Nanobody mutations against a DUF7674 domain-containing protein

The target is a DUF7674 domain-containing protein from Pseudomonadota.

Target sequence: MQTNSAFYLAARARFPDFAEKADRKYFEYWDEQPRAEGAYGWFESAANALNAEMKREGDLAGCSEFFEFVDSIFASASEEVRRCIDVSFVENLFWQVPPAKAAAYWNKLPPQLQALYVGFHNRPPI

Starting nanobody, numbered sequentially along the chain: QVQLQESGGGLVQAGGSLRLSCAASGRTSEIFLVGWFRQAPGKEREFVAAIGWSNGRTYDADSVKGRFAISRDNAKNTVYLQMNSLKPEDTAVYYCAAKDNYSMSPFESRYDYWGQGTQVTVSS

Predicted structure:
């Protein structure tokens, strides 16, 4: 995966229902519809959509599938896409999610992505 | 660059209200987001609220939702934090901060410009 635009399009193709939730978060923040040129900011909105799902304690399996998709991309991705995953997506996961609600989702987050989170926050969200 | 100056802090009784102002000057056309942070004695600085510089969209921390309201006056390049139903635990130094990059991230290390802070003290 070489560009954030390609990553964005792949995520939308594989997870259309989740992408709709992320688009709503993006619209809430920026008052515009996302485009491939805004892919970096869209993954921030994707993290916030997941955080809302965690607060509802919903769709653990779907969230886990999305985590695995992101993990599968990270290992061979360009520096651009790795930075997007690290800073735009992972850094923003679990924001304002109570630790008790975060635990199940954290346990599904692949170890590589967990390491990125701890690298920024210096502690797990649980 | 961008300069930020807070004002409006002070002493207030619990249950009272206060309005903080943050005046922005310099290259204000570069601003994407303005936010408020606060730091209570012995605690880490925490996110309070933010507003989109051009679109006026607002975002609140859960701890102040329903009590605090952030707003912007376009003509004055000024952001306000209206604080209602104040509690002693709202006692802190309040900081205005701005970023010139495309992100809604609430983490202080992601904000580029900072004011000097204004003290808010809520007595019981």
């Amino acid at each position: 995966m070489q560009t954030n635009s390609a990553f964005y399009l792949a995520a939308r193709a594989r997870f259309p229902d989740f992408a709709e939730k992320a688009d709503r978060k993006y619209f809430e923040y920026w008052d515009e519809q996302p485009r491939a040129e805004g892919a970096y900011g869209w993954f921030e909105s994707a993290a916030n959509a997941l955080n809302a799902e965690m607060k509802r304690e919903g769709d653990l399996a779907g969230c886990s599938e999305f985590f695995e998709f992101v993990d599968s991309i990270f290992a061979s991705a360009s520096e651009e896409v790795r930075r997007c995953i690290d800073v735009s997506f992972v850094e923003n996961l679990f924001w304002q999610v109570p630790p008790a609600k975060a635990a199940a989702y954290w346990n599904k987050l692949p170890p590589q992505l967990q390491a990125l989170y701890v690298g920024f926050h210096n502690r797990p969200p649980i | 660059q961008v300069q930020l100056q807070e004002s409006g802090g002070g002493l207030v009784q619990a249950g009272g209200s206060l309005r903080l102002s943050c005046a922005a000057s310099g290259r204000t056309s570069e601003i994407f987001l303005v936010g408020w942070f606060r730091q209570a004695p012995g605690k880490e600085r925490e996110f309070v609220a933010a507003i989109g510089w051009s679109n006026g969209r607002t975002y609140d921390a859960d701890s102040v939702k329903g009590r605090f309201a952030i707003s912007r006056d376009n003509a004055k390049n000024t952001v306000y934090l209206q604080m209602n139903s104040l509690k002693p635990e709202d006692t802190a130094v309040y900081y205005c901060a701005a970023k010139d990059n495309y992100s809604m991230s609430p983490f202080e290390s992601r904000y580029d410009y900072w004011g000097q802070g204004t003290q808010v003290t809520v007595s019981s």

All structures here are computed, and every effect on binding is a prediction drawn from them rather than a measurement.

The first mutant, Tyr59Ala/Arg110Tyr, is predicted to bind far less strongly than the starting design. Originally, Tyr59 in CDR2 rests against the target's Tyr29, and Arg110 in CDR3 forms a salt bridge with the target's Glu91. The mutant lacks both the ring at 59 and the charge at 110, and it cannot be placed reliably on the target. Either loss could be responsible.

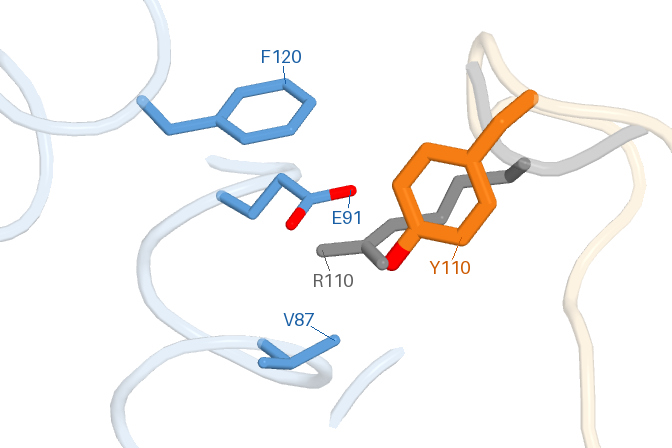
Arg110Tyr, overlaid on the earlier design's pose near target Val87, Glu91 and Phe120, with the old side chain gray, the new one orange and target residues blue. Each close-up shows one of several predicted models, with close polar atoms joined by dashes; a bond that most other predictions lack is treated as absent in the text.

Bearing Arg110Val alone, the binder is expected to bind much more weakly, again with no dependable pose. Valine is short and uncharged, so it cannot pair with the target's Glu91 as arginine does. Changing this position is enough to undo the modeled complex, probably because the salt bridge anchors CDR3.

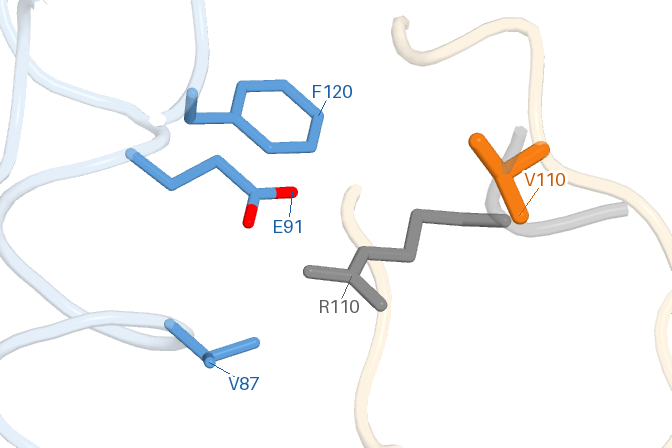
Arg110Val, overlaid on the earlier design's pose near target Val87, Glu91 and Phe120.

Phe107Ile/Arg110Trp versus the starting design: the mutant is computed to bind far more weakly. Phe107 in CDR3 normally nestles among the target's Glu91, Asn92, Trp95, Phe120 and His121. Isoleucine removes that ring, while tryptophan offers Glu91 no opposite charge. No trustworthy pose emerges, and the two effects cannot be separated.

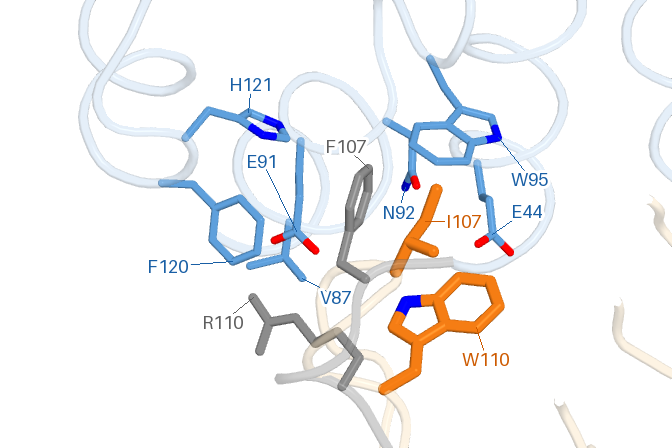
Phe107Ile/Arg110Trp, overlaid on the earlier design's pose near target Glu91, Asn92, Trp95, Phe120 and His121.

In the Arg57Asn mutant, the predicted hold on the target is stronger. Arg57 in CDR2 lies against the target's loop residue Asp31 and forms a salt bridge with it. Asn57 instead hydrogen-bonds to the backbone of the target's Glu28, at the neighboring helix. A compact amide may suit this spot, although the contacts alone do not show why the trade is favorable. This becomes the best design so far.

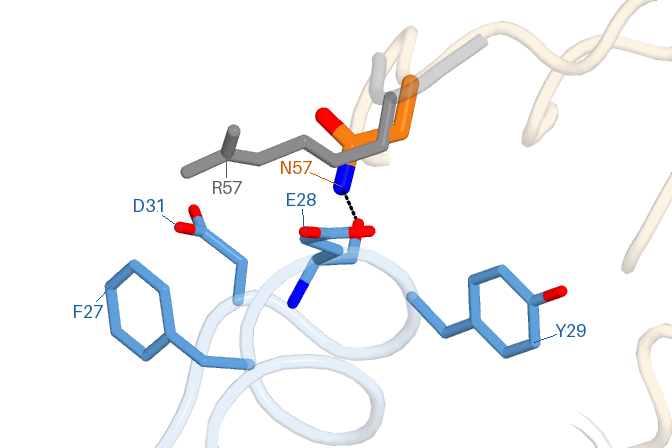
Arg57Asn beside target Phe27, Glu28, Tyr29 and Asp31.

It seems from the model that Phe32Tyr binds about as strongly as the best design so far. Phe32 in CDR1 leans on the target's Trp30, whereas Tyr32 makes no lasting contact. Elsewhere, the binder's Tyr102 gains a hydrogen bond to the target's Glu32, and its Tyr59 loses one to the backbone of target Tyr29. These changes may cancel, and Phe32 stays.

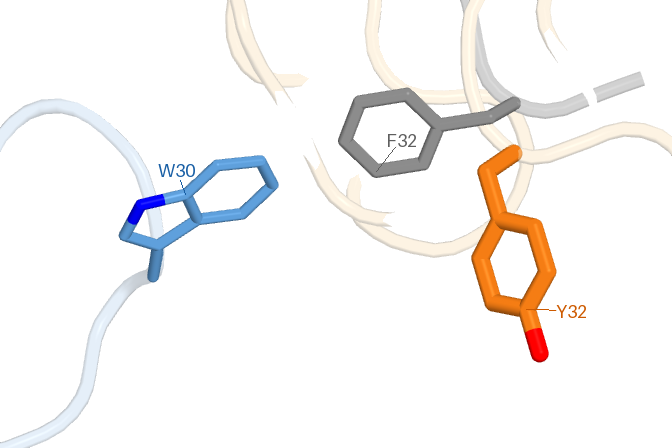
Phe32Tyr beside target Trp30.

With Tyr59Trp/Ser103His, the binder is predicted to bind much less strongly. Before the change, Tyr59 both touches the target's Tyr29 and hydrogen-bonds to its backbone, while Ser103 in CDR3 hydrogen-bonds to the target's Glu44. Both replacements are bulkier and lack a hydroxyl. Crowding or lost hydrogen bonds could explain the result, but the mutant's pose is too uncertain to tell.

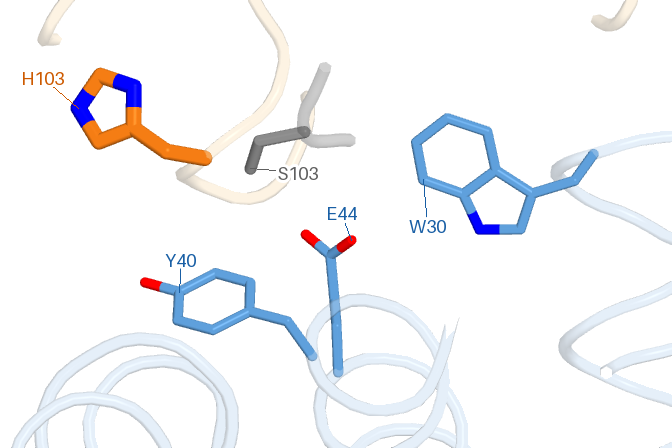
Ser103His, overlaid on the earlier design's pose near target Trp30, Tyr40 and Glu44.

Set against the best design so far, Gly52Asn/Tyr102Lys is modeled to bind tighter. Gly52 in CDR2 has no stable contact, while Asn52 just grazes the target's Tyr29 and Trp30. In CDR3, Lys102 lies against the target's Trp30 as the tyrosine did. Its positive charge may also suit the nearby target Glu32, but these small contact changes do not establish which mutation helps. Both are carried forward.

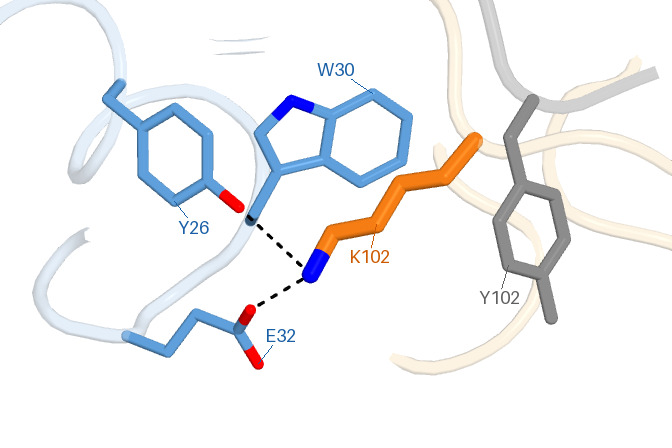
Tyr102Lys beside target Tyr26, Trp30 and Glu32.

In the Ser105Thr/Arg110Gln mutant, the computed grip is far weaker, and no reliable pose is found. Ser105 in CDR3 reaches the target's Glu44 through a backbone hydrogen bond, which threonine could in principle keep. Arg110 pairs with the target's Glu91 despite sitting near the like charge of target Arg83. Neutral glutamine would relieve that repulsion but forfeit the salt bridge. The outcome fits the earlier losses at 110, though Thr105 may contribute.

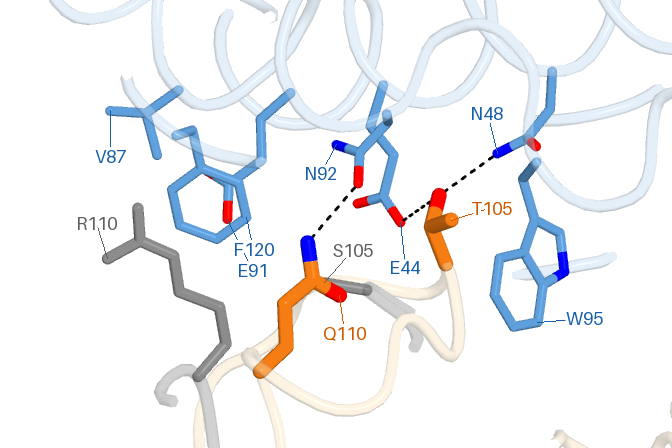
Ser105Thr/Arg110Gln near target Glu44, Asn48, Glu91, Asn92 and Trp95.

Phe107Ile on its own appears, in the prediction, to bind far less strongly than the best design so far, and its placement is uncertain. Isoleucine is hydrophobic too, but it is smaller and branches close to the backbone. It probably cannot reproduce the broad face that phenylalanine presents to the target's Trp95, Phe120, His121 and their neighbors.

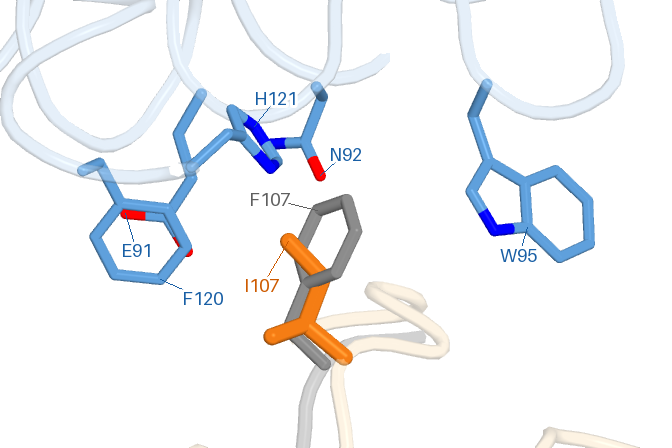
Phe107Ile among target Glu91, Asn92, Trp95, Phe120 and His121.

Carrying Tyr59Leu/Phe107Leu, the binder is expected to bind less strongly. Leu59 keeps contact with the target's Tyr29 and adds Trp95, and the binder's Ser105 gains a hydrogen bond to target Asn92. Leu107 still meets the target's Glu91, Phe120 and His121, but no longer Asn92 or Trp95. Incomplete filling of this site is a plausible cause, although the change at 59 may share the cost.

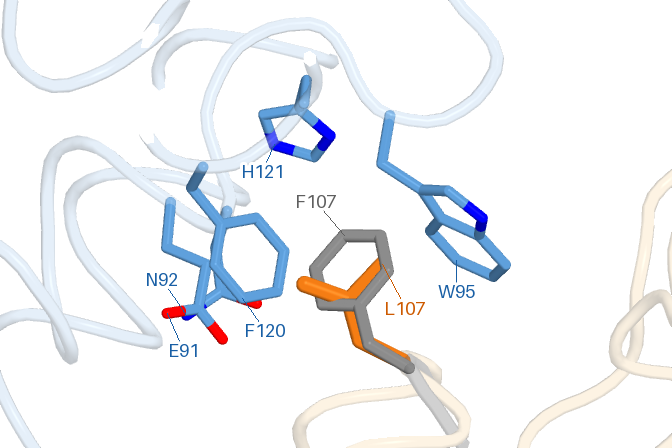
Phe107Leu among target Glu91, Asn92, Trp95, Phe120 and His121.

Asn57Trp/Ser103Asn versus the best design so far: predicted binding is much weaker. Trp57 rests on the target's Asp31 and gives up the hydrogen bond to the Glu28 backbone. Asn103 only brushes the target's Glu44, where serine made a hydrogen bond. The binder's Lys102 also leaves target Trp30, and its Arg110 is no longer close to target Arg83. The lost polar contacts in both loops likely outweigh the new packing.

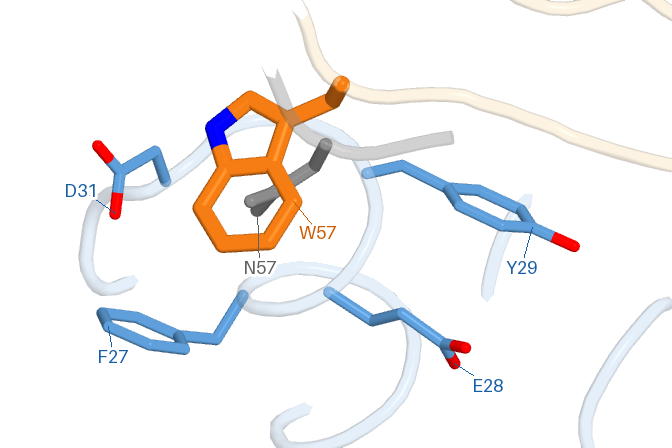
Asn57Trp beside target Phe27, Glu28, Tyr29 and Asp31.

For Asn57Asp/Pro106Ile, the modeled hold is far weaker, with no convincing pose. Aspartate cannot donate asparagine's hydrogen bond to the target's Glu28 backbone, and it brings negative charge to an acidic patch. Pro106 sits on the target's Trp95, and replacing its rigid ring may also loosen CDR3. Either mutation could account for the drop.

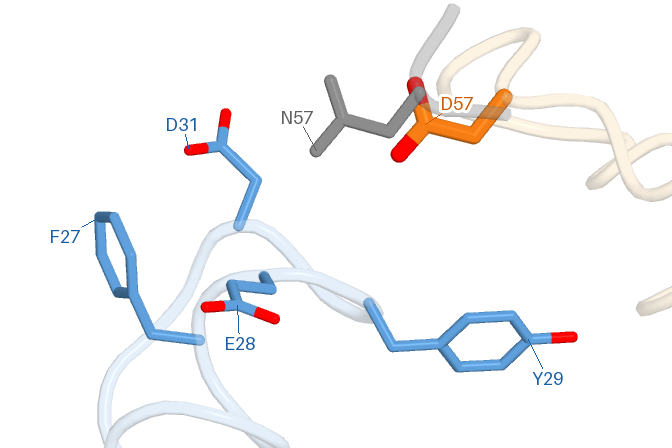
Asn57Asp beside target Phe27, Glu28, Tyr29 and Asp31.

The Ser103Ile mutant seems, by prediction, to bind less strongly than the best design so far. Ile103 finds the target's Tyr40, and the binder's Tyr59 picks up target Trp95, but the serine's hydrogen bond to target Glu44 is gone. The backbone hydrogen bonds from binder Met104 and Ser105 to Glu44 disappear too, as does Lys102's contact with target Trp30. A small hydroxyl side chain apparently helps seat this whole stretch of CDR3.

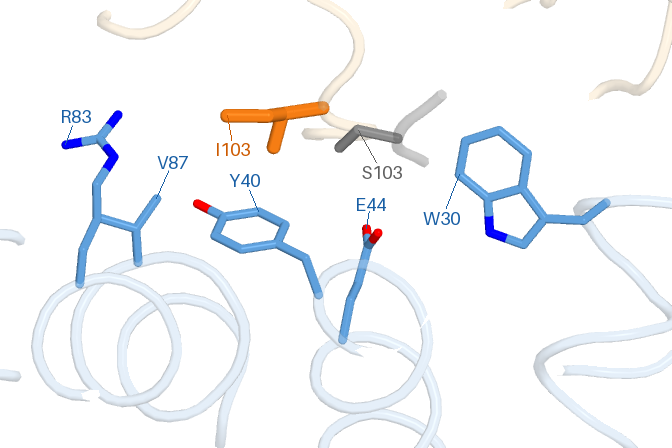
Ser103Ile near target Trp30, Tyr40 and Glu44.

Bearing Met104Thr/Phe107Leu, the binder is computed to bind much more weakly and has no well-defined pose. Met104 in CDR3 lays its side chain on the target's Tyr29 while its backbone bonds to target Glu44. Threonine probably lacks that reach. The earlier Leu107 mutant kept a pose, which casts suspicion on Thr104, but that mutant also differed at 59.

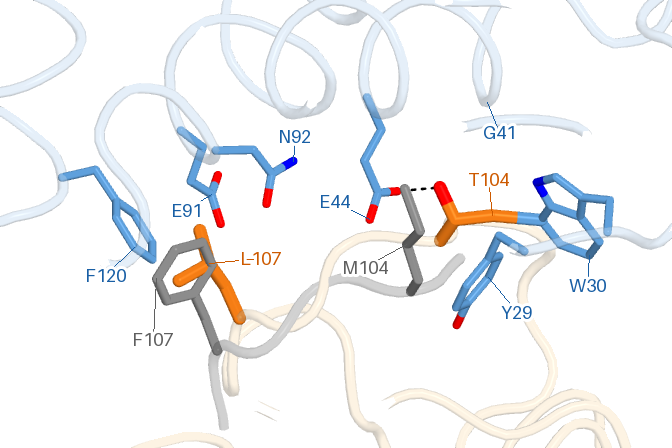
Met104Thr/Phe107Leu near target Tyr29, Trp30, Glu44, Glu91, Asn92 and Phe120.

Compared with the best design so far, Ser103Asn/Phe107Trp is predicted to bind far more weakly, and its position on the target is unreliable. Asparagine may again disturb the hydrogen bond to the target's Glu44, and tryptophan may be too large for the space between target Trp95, Phe120 and His121. The pairing leaves open whether a larger ring alone would be tolerated.

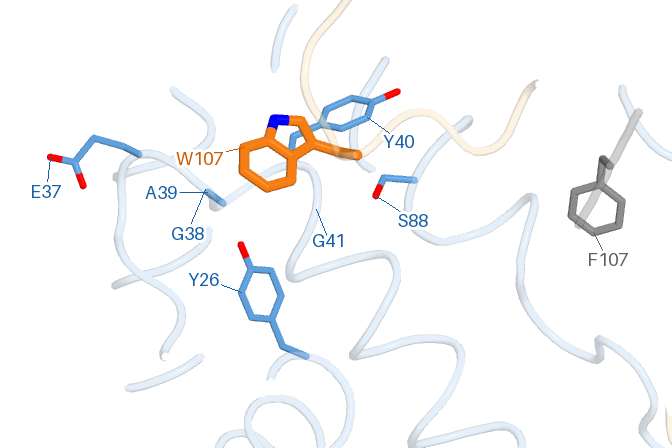
Phe107Trp, overlaid on the earlier design's pose, with target Tyr26, Glu37, Tyr40 and Ser88.

In the Asn57Arg mutant, the predicted hold is essentially unchanged. The restored arginine keeps the hydrogen bond to the target's Glu28 backbone and regains its packing and salt bridge with target Asp31. In the starting design, arginine lacked that backbone bond, so reaching the backbone may matter more than which residue does it. Asn57 stays.

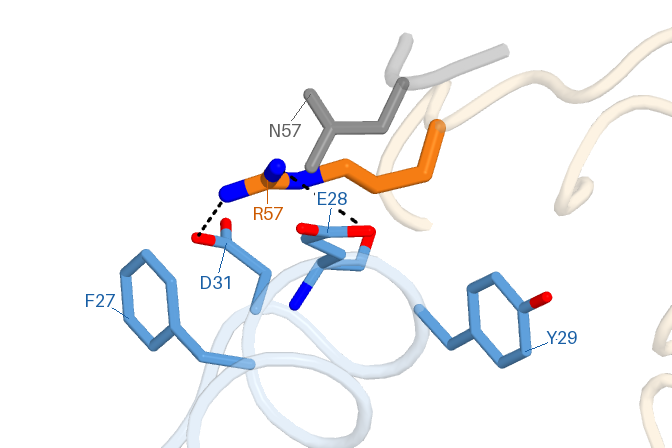
Asn57Arg beside target Phe27, Glu28, Tyr29 and Asp31.

The model suggests that Leu33Gln/Ser109Ala binds far more strongly than the best design so far. Leu33 in CDR1 has no persistent contact, whereas Gln33 hydrogen-bonds to the target's Tyr29. In CDR3, Ser109 only skims the target's Phe120, while the less polar Ala109 settles against its ring. The binder's Asn52 also now packs against target Tyr29 and Trp30 and makes a backbone hydrogen bond with Tyr29. The fit appears to improve on both sides of the site, so neither mutation can take sole credit. Both are kept.

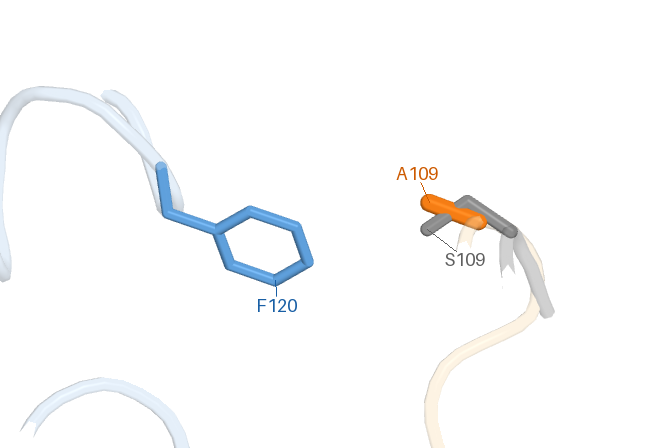
Ser109Ala beside target Phe120.

With Asn57Gly, the binder is expected to bind much less strongly. In the best design so far, Asn57 hydrogen-bonds to the backbone of the target's Glu28 and Tyr29 and to Asp31, and also rests on Tyr29. Glycine retains only a faint touch on Tyr29. The binder's Asn52 loses its hydrogen bonds with that residue, and Asn55 loses contact with Asp31, suggesting that the side chain at 57 supports its CDR2 neighbors.

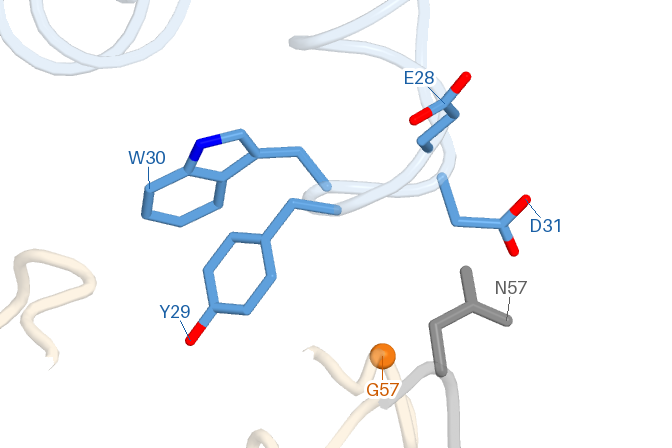
Asn57Gly beside target Glu28, Tyr29, Trp30 and Asp31.

The best design overall carries Leu33Gln/Gly52Asn/Arg57Asn/Tyr102Lys/Ser109Ala. It has a confidently modeled interface and is predicted to bind far more strongly than the starting nanobody.

Final sequence: QVQLQESGGGLVQAGGSLRLSCAASGRTSEIFQVGWFRQAPGKEREFVAAINWSNGNTYDADSVKGRFAISRDNAKNTVYLQMNSLKPEDTAVYYCAAKDNKSMSPFEARYDYWGQGTQVTVSS

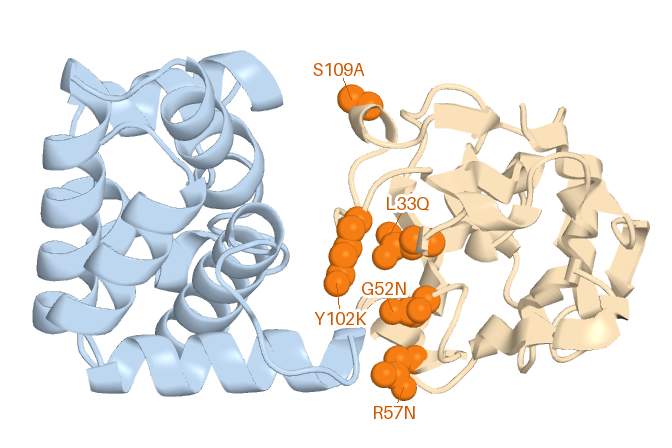
The final complex, with the target pale blue, the binder pale orange and the side chains that differ from the start as orange spheres.

The predictions favor a binder that keeps its CDR3 anchors: phenylalanine at 107 among the target's Glu91, Asn92, Trp95, Phe120 and His121, arginine at 110 for target Glu91, and serine at 103 for target Glu44. The binder's Met104 covers target Tyr29, and its Pro106, Tyr59 and framework Phe47 meet target Trp95. The case for keeping Met104, Pro106 and Tyr59 rests on paired mutations, and Phe47 is untested.

Around the target's Glu28 to Asp31, the models favor polar side chains that hydrogen-bond to the backbone or to Tyr29: asparagine at binder position 57, where arginine can also serve, asparagine at 52 and glutamine at 33. In the final model, the binder's Lys102 lies on target Trp30, hydrogen-bonds to Tyr26 and forms a salt bridge with Glu32, while its Ala109 gives target Phe120 a small nonpolar partner. The gains at 52 and 102, and at 33 and 109, are established only as pairs.

The predictions argue against removing the charge at binder position 110, replacing the ring at 107 with an aliphatic side chain, enlarging Ser103 or stripping the side chain from 57. Tryptophan at 107 and tryptophan or aspartate at 57 also look unpromising, though each appears only alongside another mutation.